Client: Which surface of the target does this nanobody cover?

Consultant: A mostly helical face of a UPF0175 family protein from a Saprospiraceae bacterium, where aromatic and aliphatic side chains lie among charged ones. All structures and binding outcomes here are computational estimates, and none has been measured.

Client: Numbering runs sequentially along each chain, without an antibody scheme.

The target is MVLIDDSLLEAASMSEQELKVELALMLYAQQRLSFGQARKLADMGYYEFEKLLFDRHIASHYDIEEFKEDIKTVEILRRDSNQ

The starting binder is QVQLVESGGGSVQAGGSLRLSCAASGSISRIIIMGWYRQAPGKQRELVAAISAFGGAAYADFVKGRFTISRDNAKNTVYLQMNSLKPEDTAVYYCKAIQESPENPDVFYEYWGQGTQVTVSS

Predicted structure:
Amino acid sequence: MVLIDDSLLEAASMSEQELKVELALMLYAQQRLSFGQARKLADMGYYEFEKLLFDRHIASHYDIEEFKEDIKTVEILRRDSNQ
Amino acid sequence: QVQLVESGGGSVQAGGSLRLSCAASGSISRIIIMGWYRQAPGKQRELVAAISAFGGAAYADFVKGRFTISRDNAKNTVYLQMNSLKPEDTAVYYCKAIQESPENPDVFYEYWGQGTQVTVSS
């Protein structure tokens, strides 16, 4: 767990959520976190986080192994496409 | 509810090219990933290529630069351009889509198309 003093956030004019988003973007851009890890840090859904990367002109480094990890989390909730 | 329809399969000589299309329809908001899988007779279905909503692409190692995935968001269609085809590429190719639930962003839905046959002759 990492704790940051609220007075420092006030000095920076940032909310806790804004800080988490900026950290996620930085660590993703530096290739220190995967897409999934970074969006969890930002507390954002997949679509919203990818849109944010796109709007900030941050290059995606998404590869096949990251894709397979992301798919593992979604294969639990399968729906019939023929319905 | 999302429906996926593949097209563009067929027979081609080794070294040839084909372009597969997968059109998504229905309640298609928040589709985050679309991809192509293939299954040869007696083999397990395997990932070929995937593309995210904003254009991030990934490829299986066996593709080796021969295939390109792309997306036309205006048409809600994903394409697989297959060049330098080999007999080993003979398979049924399936489109898959992953949708994030608008009601609960921790919930994802998986959809499959019916498949399109690709046959590559020696």
């Amino acid at each position: 767990m990492v704790l940051i003093d609220d007075s420092l956030l006030e000095a920076a004019s940032m909310s806790e959520q804004e800080l988490k988003v900026e950290l996620a973007l930085m660590l993703y851009a530096q290739q220190r976190l995967s897409f999934g890890q970074a969006r969890k840090l930002a507390d954002m859904g997949y679509y919203e986080f990818e849109k944010l990367l796109f709007d900030r002109h941050i290059a995606s480094h998404y590869d096949i192994e990251e894709f397979k990890e992301d798919i593992k989390t979604v294969e639990i909730l399968r729906r019939d496409s023929n319905q | 509810q999302v429906q996926l329809v593949e097209s563009g399969g067929g027979s081609v000589q080794a070294g040839g090219s084909l372009r597969l299309s997968c059109a998504a329809s229905g309640s298609i908001s928040r589709i985050i990933i679309m991809g192509w899988y293939r299954q040869a007779p007696g083999k397990q279905r395997e990932l070929v290529a995937a593309i995210s909503a904003f254009g991030g692409a990934a490829y299986a190692d066996f593709v080796k630069g021969r295939f390109t995935i792309s997306r036309d968001n205006a048409k809600n269609t994903v394409y697989l351009q297959m060049n330098s085809l080999k007999p080993e590429d003979t398979a049924v190719y399936y489109c898959k889509a992953i949708q994030e639930s608008p009601e609960n962003p921790d919930v994802f839905y998986e959809y499959w198309g019916q498949g399109t046959q690709v046959t590559v002759s020696s």

The first trial makes the replacements Ser29Phe, Gly56Asn, Phe108Trp and Glu110Asp. Is predicted binding better, worse or tied?

Consultant: Better, so this becomes the incumbent, the best design so far. In CDR3, Trp108 keeps phenylalanine's contacts with target Tyr46 and Val74, adds Asp70, Ile71 and Ile76, and pairs its backbone with Glu75 and Leu77. Binder Asp110 trades a salt bridge to target Arg78 for packing and further backbone pairing. Binder Asn56 hydrogen-bonds to target Glu50, while Phe29 makes no lasting contact. This trial alone cannot apportion the credit.

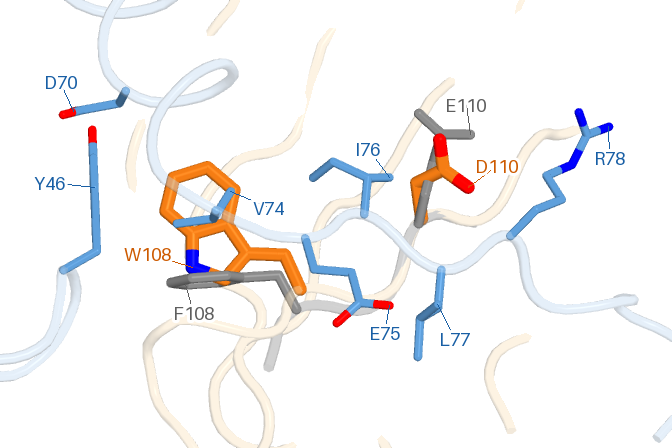
Phe108Trp and Glu110Asp near target Tyr46, Val74 and Arg78, with old side chains gray, new ones orange and target residues blue. Only one of the repeated predictions is pictured each time, with dashes for its possible hydrogen bonds; the text counts only contacts that most of the models share.

Client: Would Ala58Ile be expected to raise or lower binding relative to the incumbent?

Consultant: Raise it, most likely, and it carries forward. This CDR2 alanine touches target Asp63 and Ile64. Isoleucine also reaches Tyr62 and Phe67, plausibly burying more hydrophobic surface.

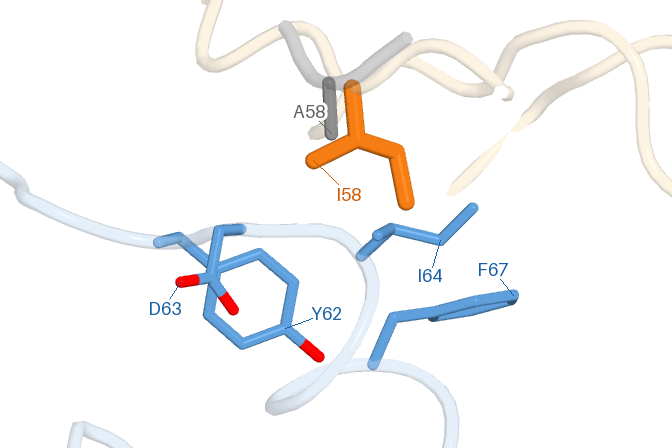
Ala58Ile beside target Tyr62, Asp63, Ile64 and Phe67.

Client: Is Ile32Thr predicted to give the target a stronger partner?

Consultant: No, a weaker one is predicted. Both side chains at this CDR1 position touch target Tyr46 and Tyr47, but smaller, more polar threonine probably suits the rings less well.

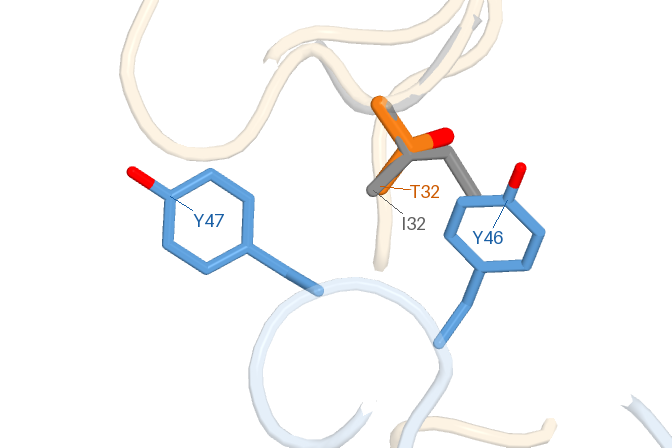
Ile32Thr beside target Tyr46 and Tyr47.

Client: Would Trp108Phe be expected to hurt how the binder sticks?

Consultant: Yes, it's predicted to hurt badly. Phenylalanine retains only target Tyr46 and Val74, losing the wider packing and the backbone bonds. This isolated reversal suggests that tryptophan's larger ring holds CDR3 against the target.

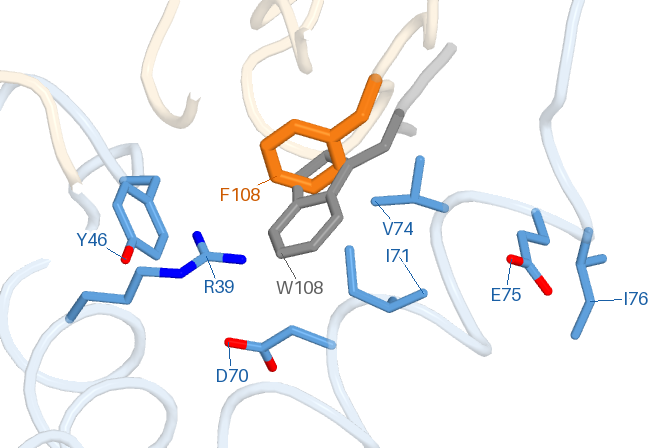
Trp108Phe near target Tyr46, Asp70, Ile71 and Val74.

Client: How would you tag Phe54Trp, Asn56Arg, Asp106Gly and Tyr111Trp together: better, worse or tie?

Consultant: Worse, by prediction. In CDR2, Trp54 keeps phenylalanine's contacts with target Tyr47, Glu50, Lys51 and the target's own Phe54. Binder Arg56 gains a salt bridge to target Glu50, Gly106 loses one to target Arg39, and Trp111 still touches target Arg79. The contacts single out no culprit.

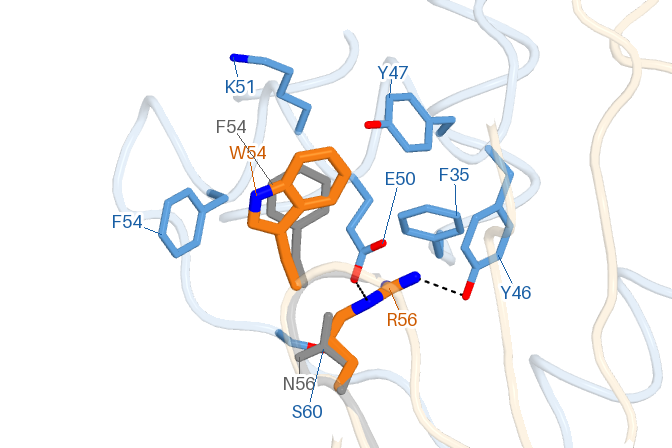
Phe54Trp and Asn56Arg near target Tyr46, Tyr47, Glu50 and Ser60.

Client: Is Asn56Ile with Trp108Phe predicted to raise or lower binding?

Consultant: Lower it sharply, the predictions say. Binder Ile56 cannot make asparagine's hydrogen bonds to target Glu50 and Ser60, and Phe108 touches only target Val74. Losing tryptophan is already costly alone, so isoleucine's share is unclear.

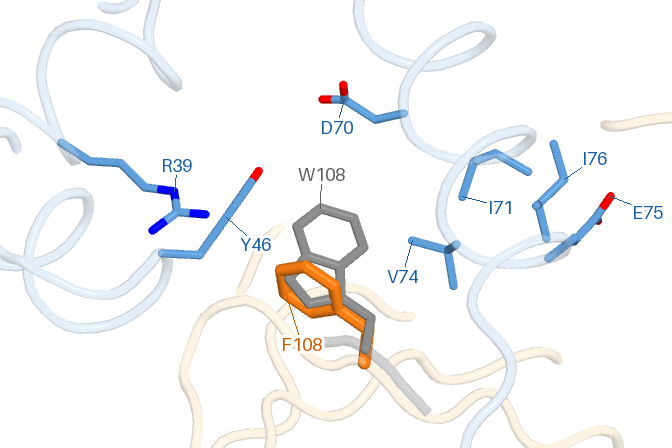
Trp108Phe near target Tyr46, Ile71 and Val74.

Client: Is Phe54Pro expected to make a stronger partner?

Consultant: No, a far weaker one is predicted, with no reliable binding arrangement. Proline removes the ring lying against target Tyr47 and Lys51, and lacks a backbone NH for hydrogen bonding. Either loss could matter.

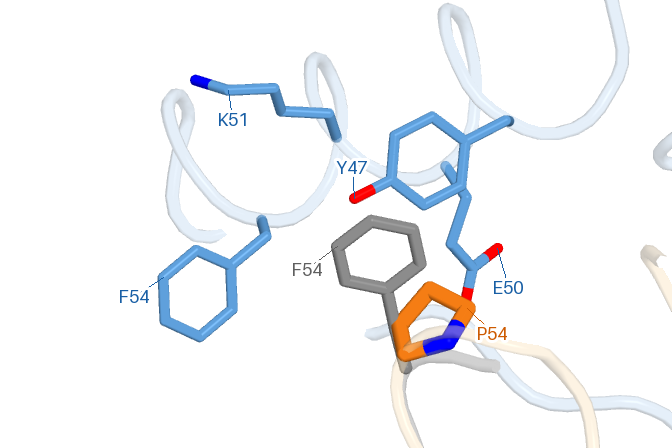
Phe54Pro beside target Tyr47, Glu50, Lys51 and Phe54.

Client: Would Arg30Asn, Ile32Glu, Phe54Leu and Ile58Thr hurt?

Consultant: Yes, severely, according to the prediction, which settles on no dependable complex. The first three original residues all touch target Tyr47, while Ile58 meets target Tyr62 and Phe67. Disturbing both aromatic patches at once may be too much.

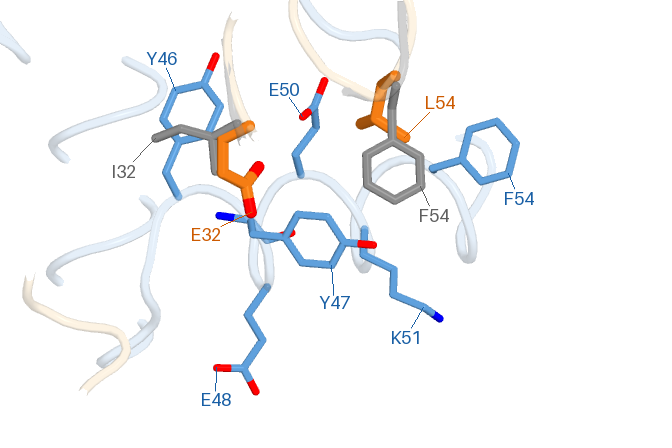
Phe54Leu and Ile32Glu, laid onto the earlier design's pose, near target Tyr46, Tyr47 and Glu50.

Client: Is Glu100Gln with Trp108Phe better, worse or tied?

Consultant: Far worse, as computed. In CDR3, Gln100 keeps glutamate's bond to the backbone of target Tyr46 and adds hydrogen bonds to Tyr47 and Glu48. But binder Phe108 touches only target Tyr46, and the new bonds apparently cannot compensate.

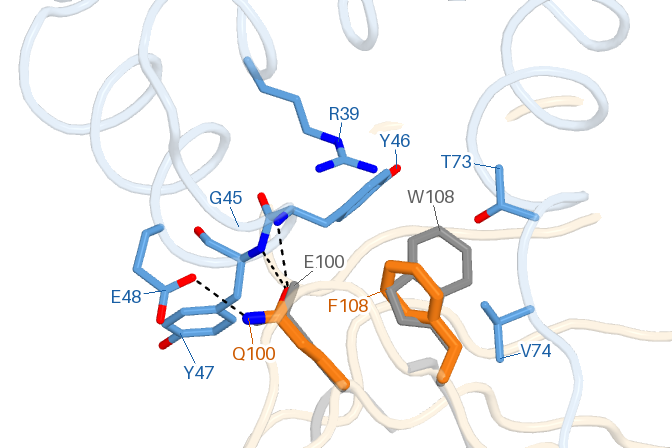
Trp108Phe and Glu100Gln near target Tyr46, Tyr47, Glu48 and Val74.

Client: Would Ala53Asn with Tyr111Gly be expected to raise or lower binding?

Consultant: A large drop is expected. Binder Ala53 rests against target Tyr47, which asparagine only grazes, and Gly111 gives up tyrosine's contact with target Arg79. The binder also shifts, and either replacement could be responsible.

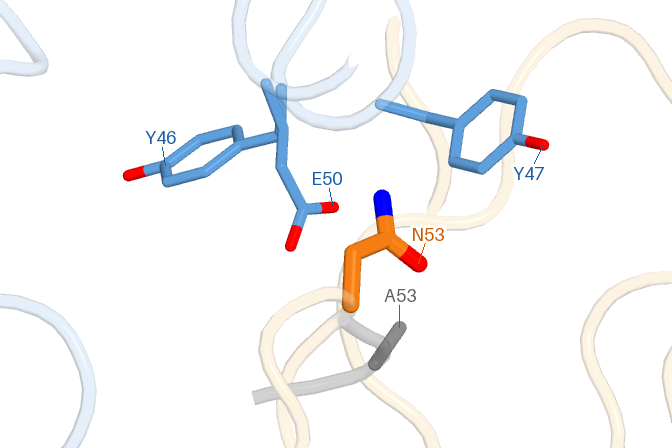
Ala53Asn beside target Tyr46, Tyr47 and Glu50.

Client: As modelled, does the target get a stronger partner from Phe54His?

Consultant: No, a much weaker one in the prediction, without a trustworthy placement. Histidine is aromatic but smaller and more polar, so it probably cannot reproduce phenylalanine's packing against target Tyr47, Lys51 and Phe54.

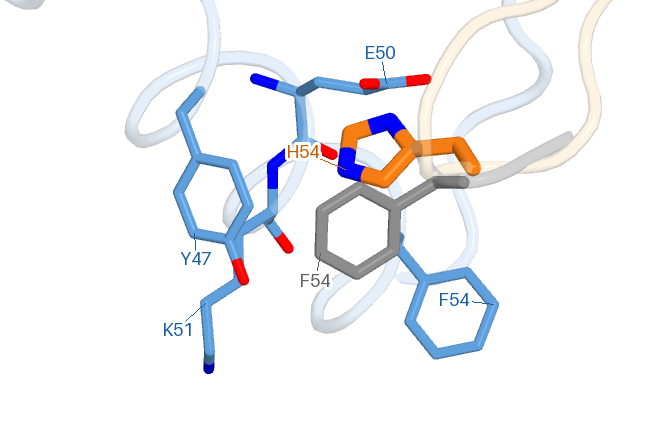
Phe54His, laid onto the earlier design's pose, beside target Tyr47, Glu50, Lys51 and Phe54.

Client: Would Arg30Leu, Phe54Thr, Asp106Tyr and Asp110Leu hurt?

Consultant: Yes, they're predicted to hurt. Binder Thr54 hydrogen-bonds to target Glu50 but loses the ring's other partners. Binder Tyr106 swaps the salt bridge with target Arg39 for packing, Leu110 loses backbone bonds to target Leu77 and Arg79, and Leu30 still touches target Tyr47. The cost may be shared.

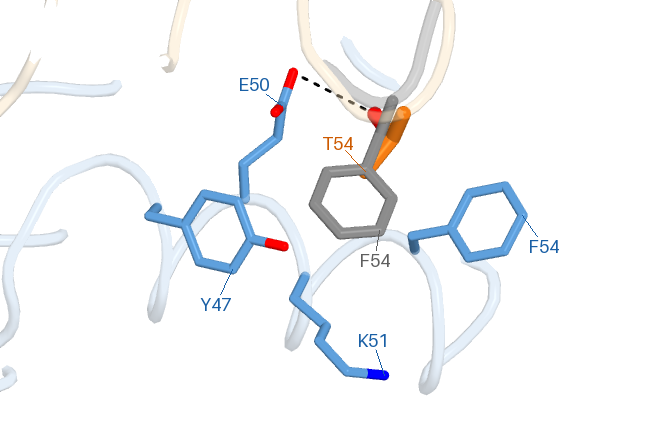
Phe54Thr beside target Tyr47, Glu50, Lys51 and Phe54.

Client: Which tag fits Phe54Tyr with Asp106Pro: better, worse or tie?

Consultant: Far worse, with no convincing complex predicted. Tyrosine adds a hydroxyl to the ring facing target Tyr47, while proline removes the charge paired with target Arg39 and constrains CDR3. Their effects cannot be separated.

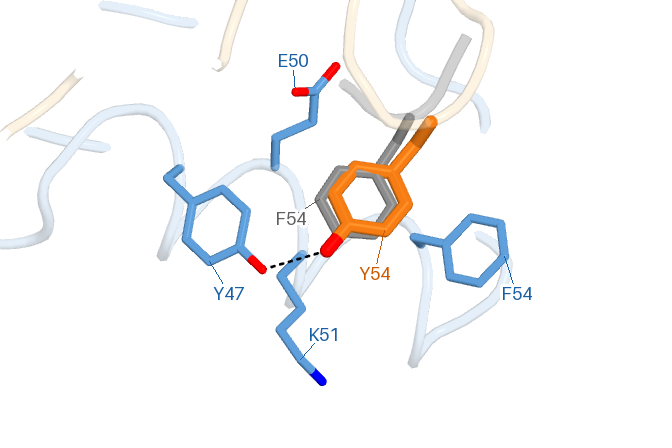
Phe54Tyr beside target Tyr47, Glu50, Lys51 and Phe54.

Client: Is Ile32Ala predicted to raise or lower binding?

Consultant: It is expected to lower it greatly. Alanine keeps target Tyr46 but no longer reaches Tyr47. Taken with threonine's milder loss, this suggests the position needs enough hydrophobic bulk to span both rings.

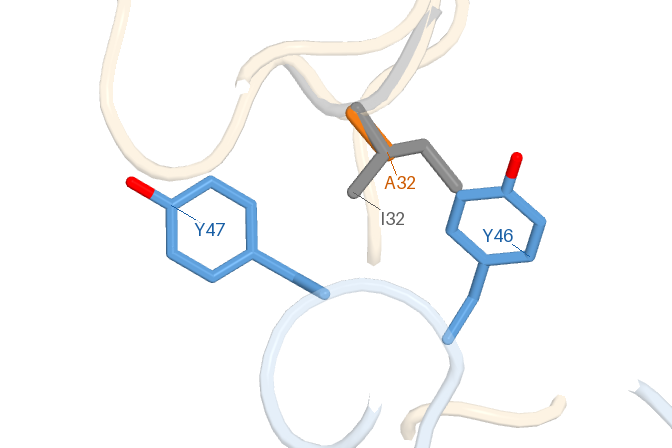
Ile32Ala beside target Tyr46 and Tyr47.

Client: Are Ser52Lys and Tyr109Asn expected to give a stronger partner?

Consultant: Yes, a stronger one is predicted, and it becomes the incumbent. In CDR2, Ser52 hydrogen-bonds to target Glu50, whereas lysine bonds to target Tyr46 and lies along Tyr46, Glu50 and Tyr62. Binder Asn109 largely gives up tyrosine's packing on target Leu77 and Arg79. Lysine's long, positively charged chain may suit this aromatic, acidic spot, but the binder shifts and neither replacement is isolated.

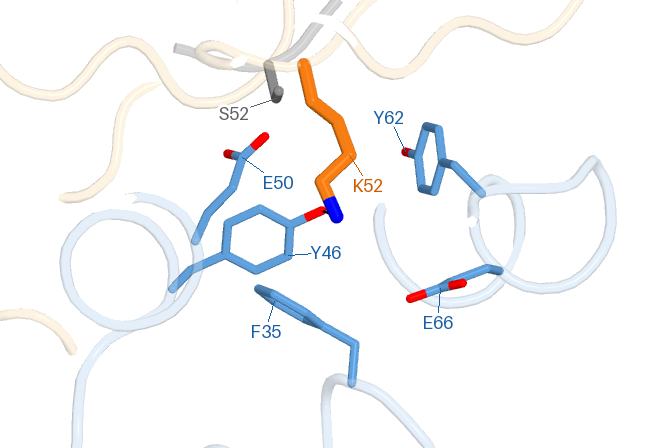
Ser52Lys near target Tyr46, Glu50 and Tyr62.

Client: Would Phe54Glu with Asp110Thr hurt?

Consultant: Yes, heavily, and no credible arrangement is predicted. Glutamate replaces the ring with a negative charge near target Glu50, possibly causing repulsion. Threonine cannot keep the salt bridge that binder Asp110 makes with target Arg78 in this incumbent.

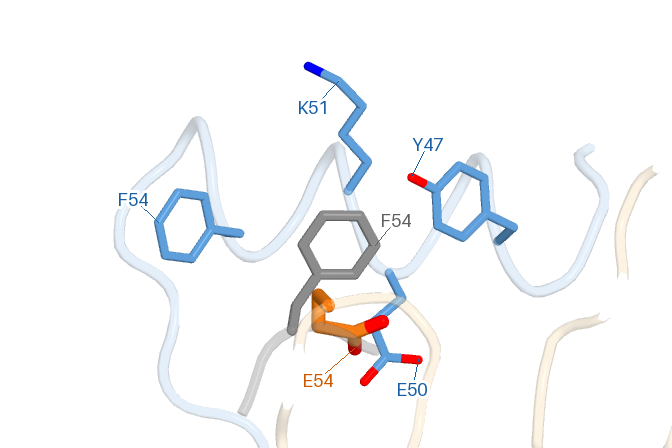
Phe54Glu beside target Tyr47, Glu50, Lys51 and Phe54.

Client: Are Arg30Phe, Ile32Phe, Ala53His and Asn109Trp together better, worse or tied?

Consultant: Far worse, by prediction. Binder Phe30 and His53 keep contact with target Tyr47, but Phe32 loses it. Binder Trp109 only brushes target Val74, and Trp108 loses its backbone bond to target Leu77. The added rings may crowd the interface.

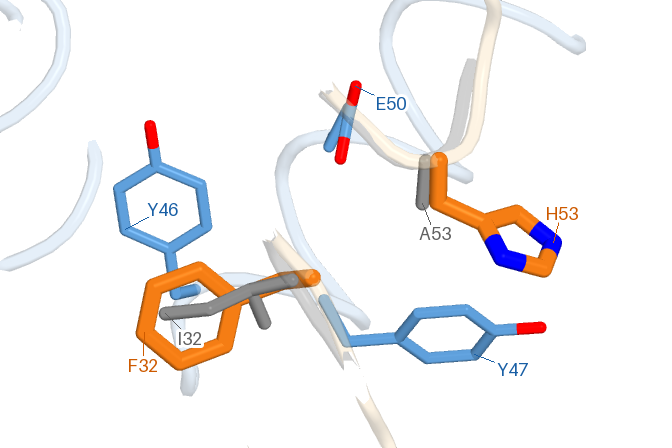
Ile32Phe and Ala53His beside target Tyr46, Tyr47 and Glu50.

Client: Which design is best overall?

Consultant: The one carrying Ser29Phe, Ser52Lys, Gly56Asn, Ala58Ile, Phe108Trp, Tyr109Asn and Glu110Asp. It is predicted to bind far better than the start, with a confidently modelled interface.

Its sequence is QVQLVESGGGSVQAGGSLRLSCAASGSIFRIIIMGWYRQAPGKQRELVAAIKAFGNAIYADFVKGRFTISRDNAKNTVYLQMNSLKPEDTAVYYCKAIQESPENPDVWNDYWGQGTQVTVSS

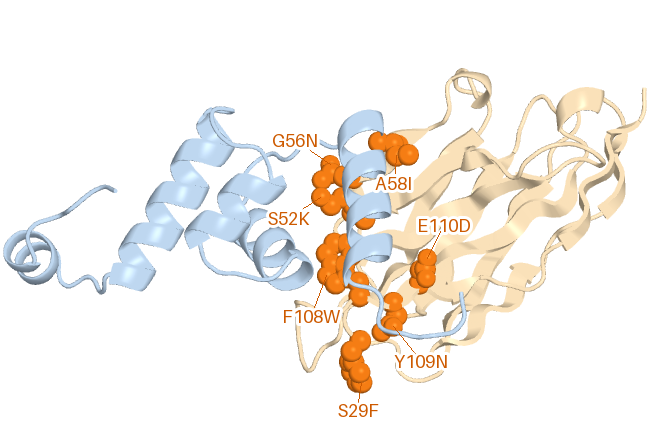
The final complex, with the target pale blue, the binder pale orange and side chains that differ from the start as orange spheres.

Client: What does this target want from a binder?

Consultant: The predictions favor hydrophobic side chains fitted to its aromatic patches. Single replacements support four binder positions: Trp108 against target Tyr46 and Val74, Phe54 against target Tyr47 and Lys51, Ile32 across target Tyr46 and Tyr47, and Ile58 against target Tyr62 and Phe67.

Evidence from combined replacements is less certain. It favors binder Lys52 and Asn56 near target Tyr62, a small Ala53 against target Tyr47, and Asp110 paired with target Arg78.

The predictions argue against shrinking binder positions 32 or 108, replacing the phenylalanine at 54, or adding several rings at once. Extra hydrogen bonds do not appear to make up for lost packing.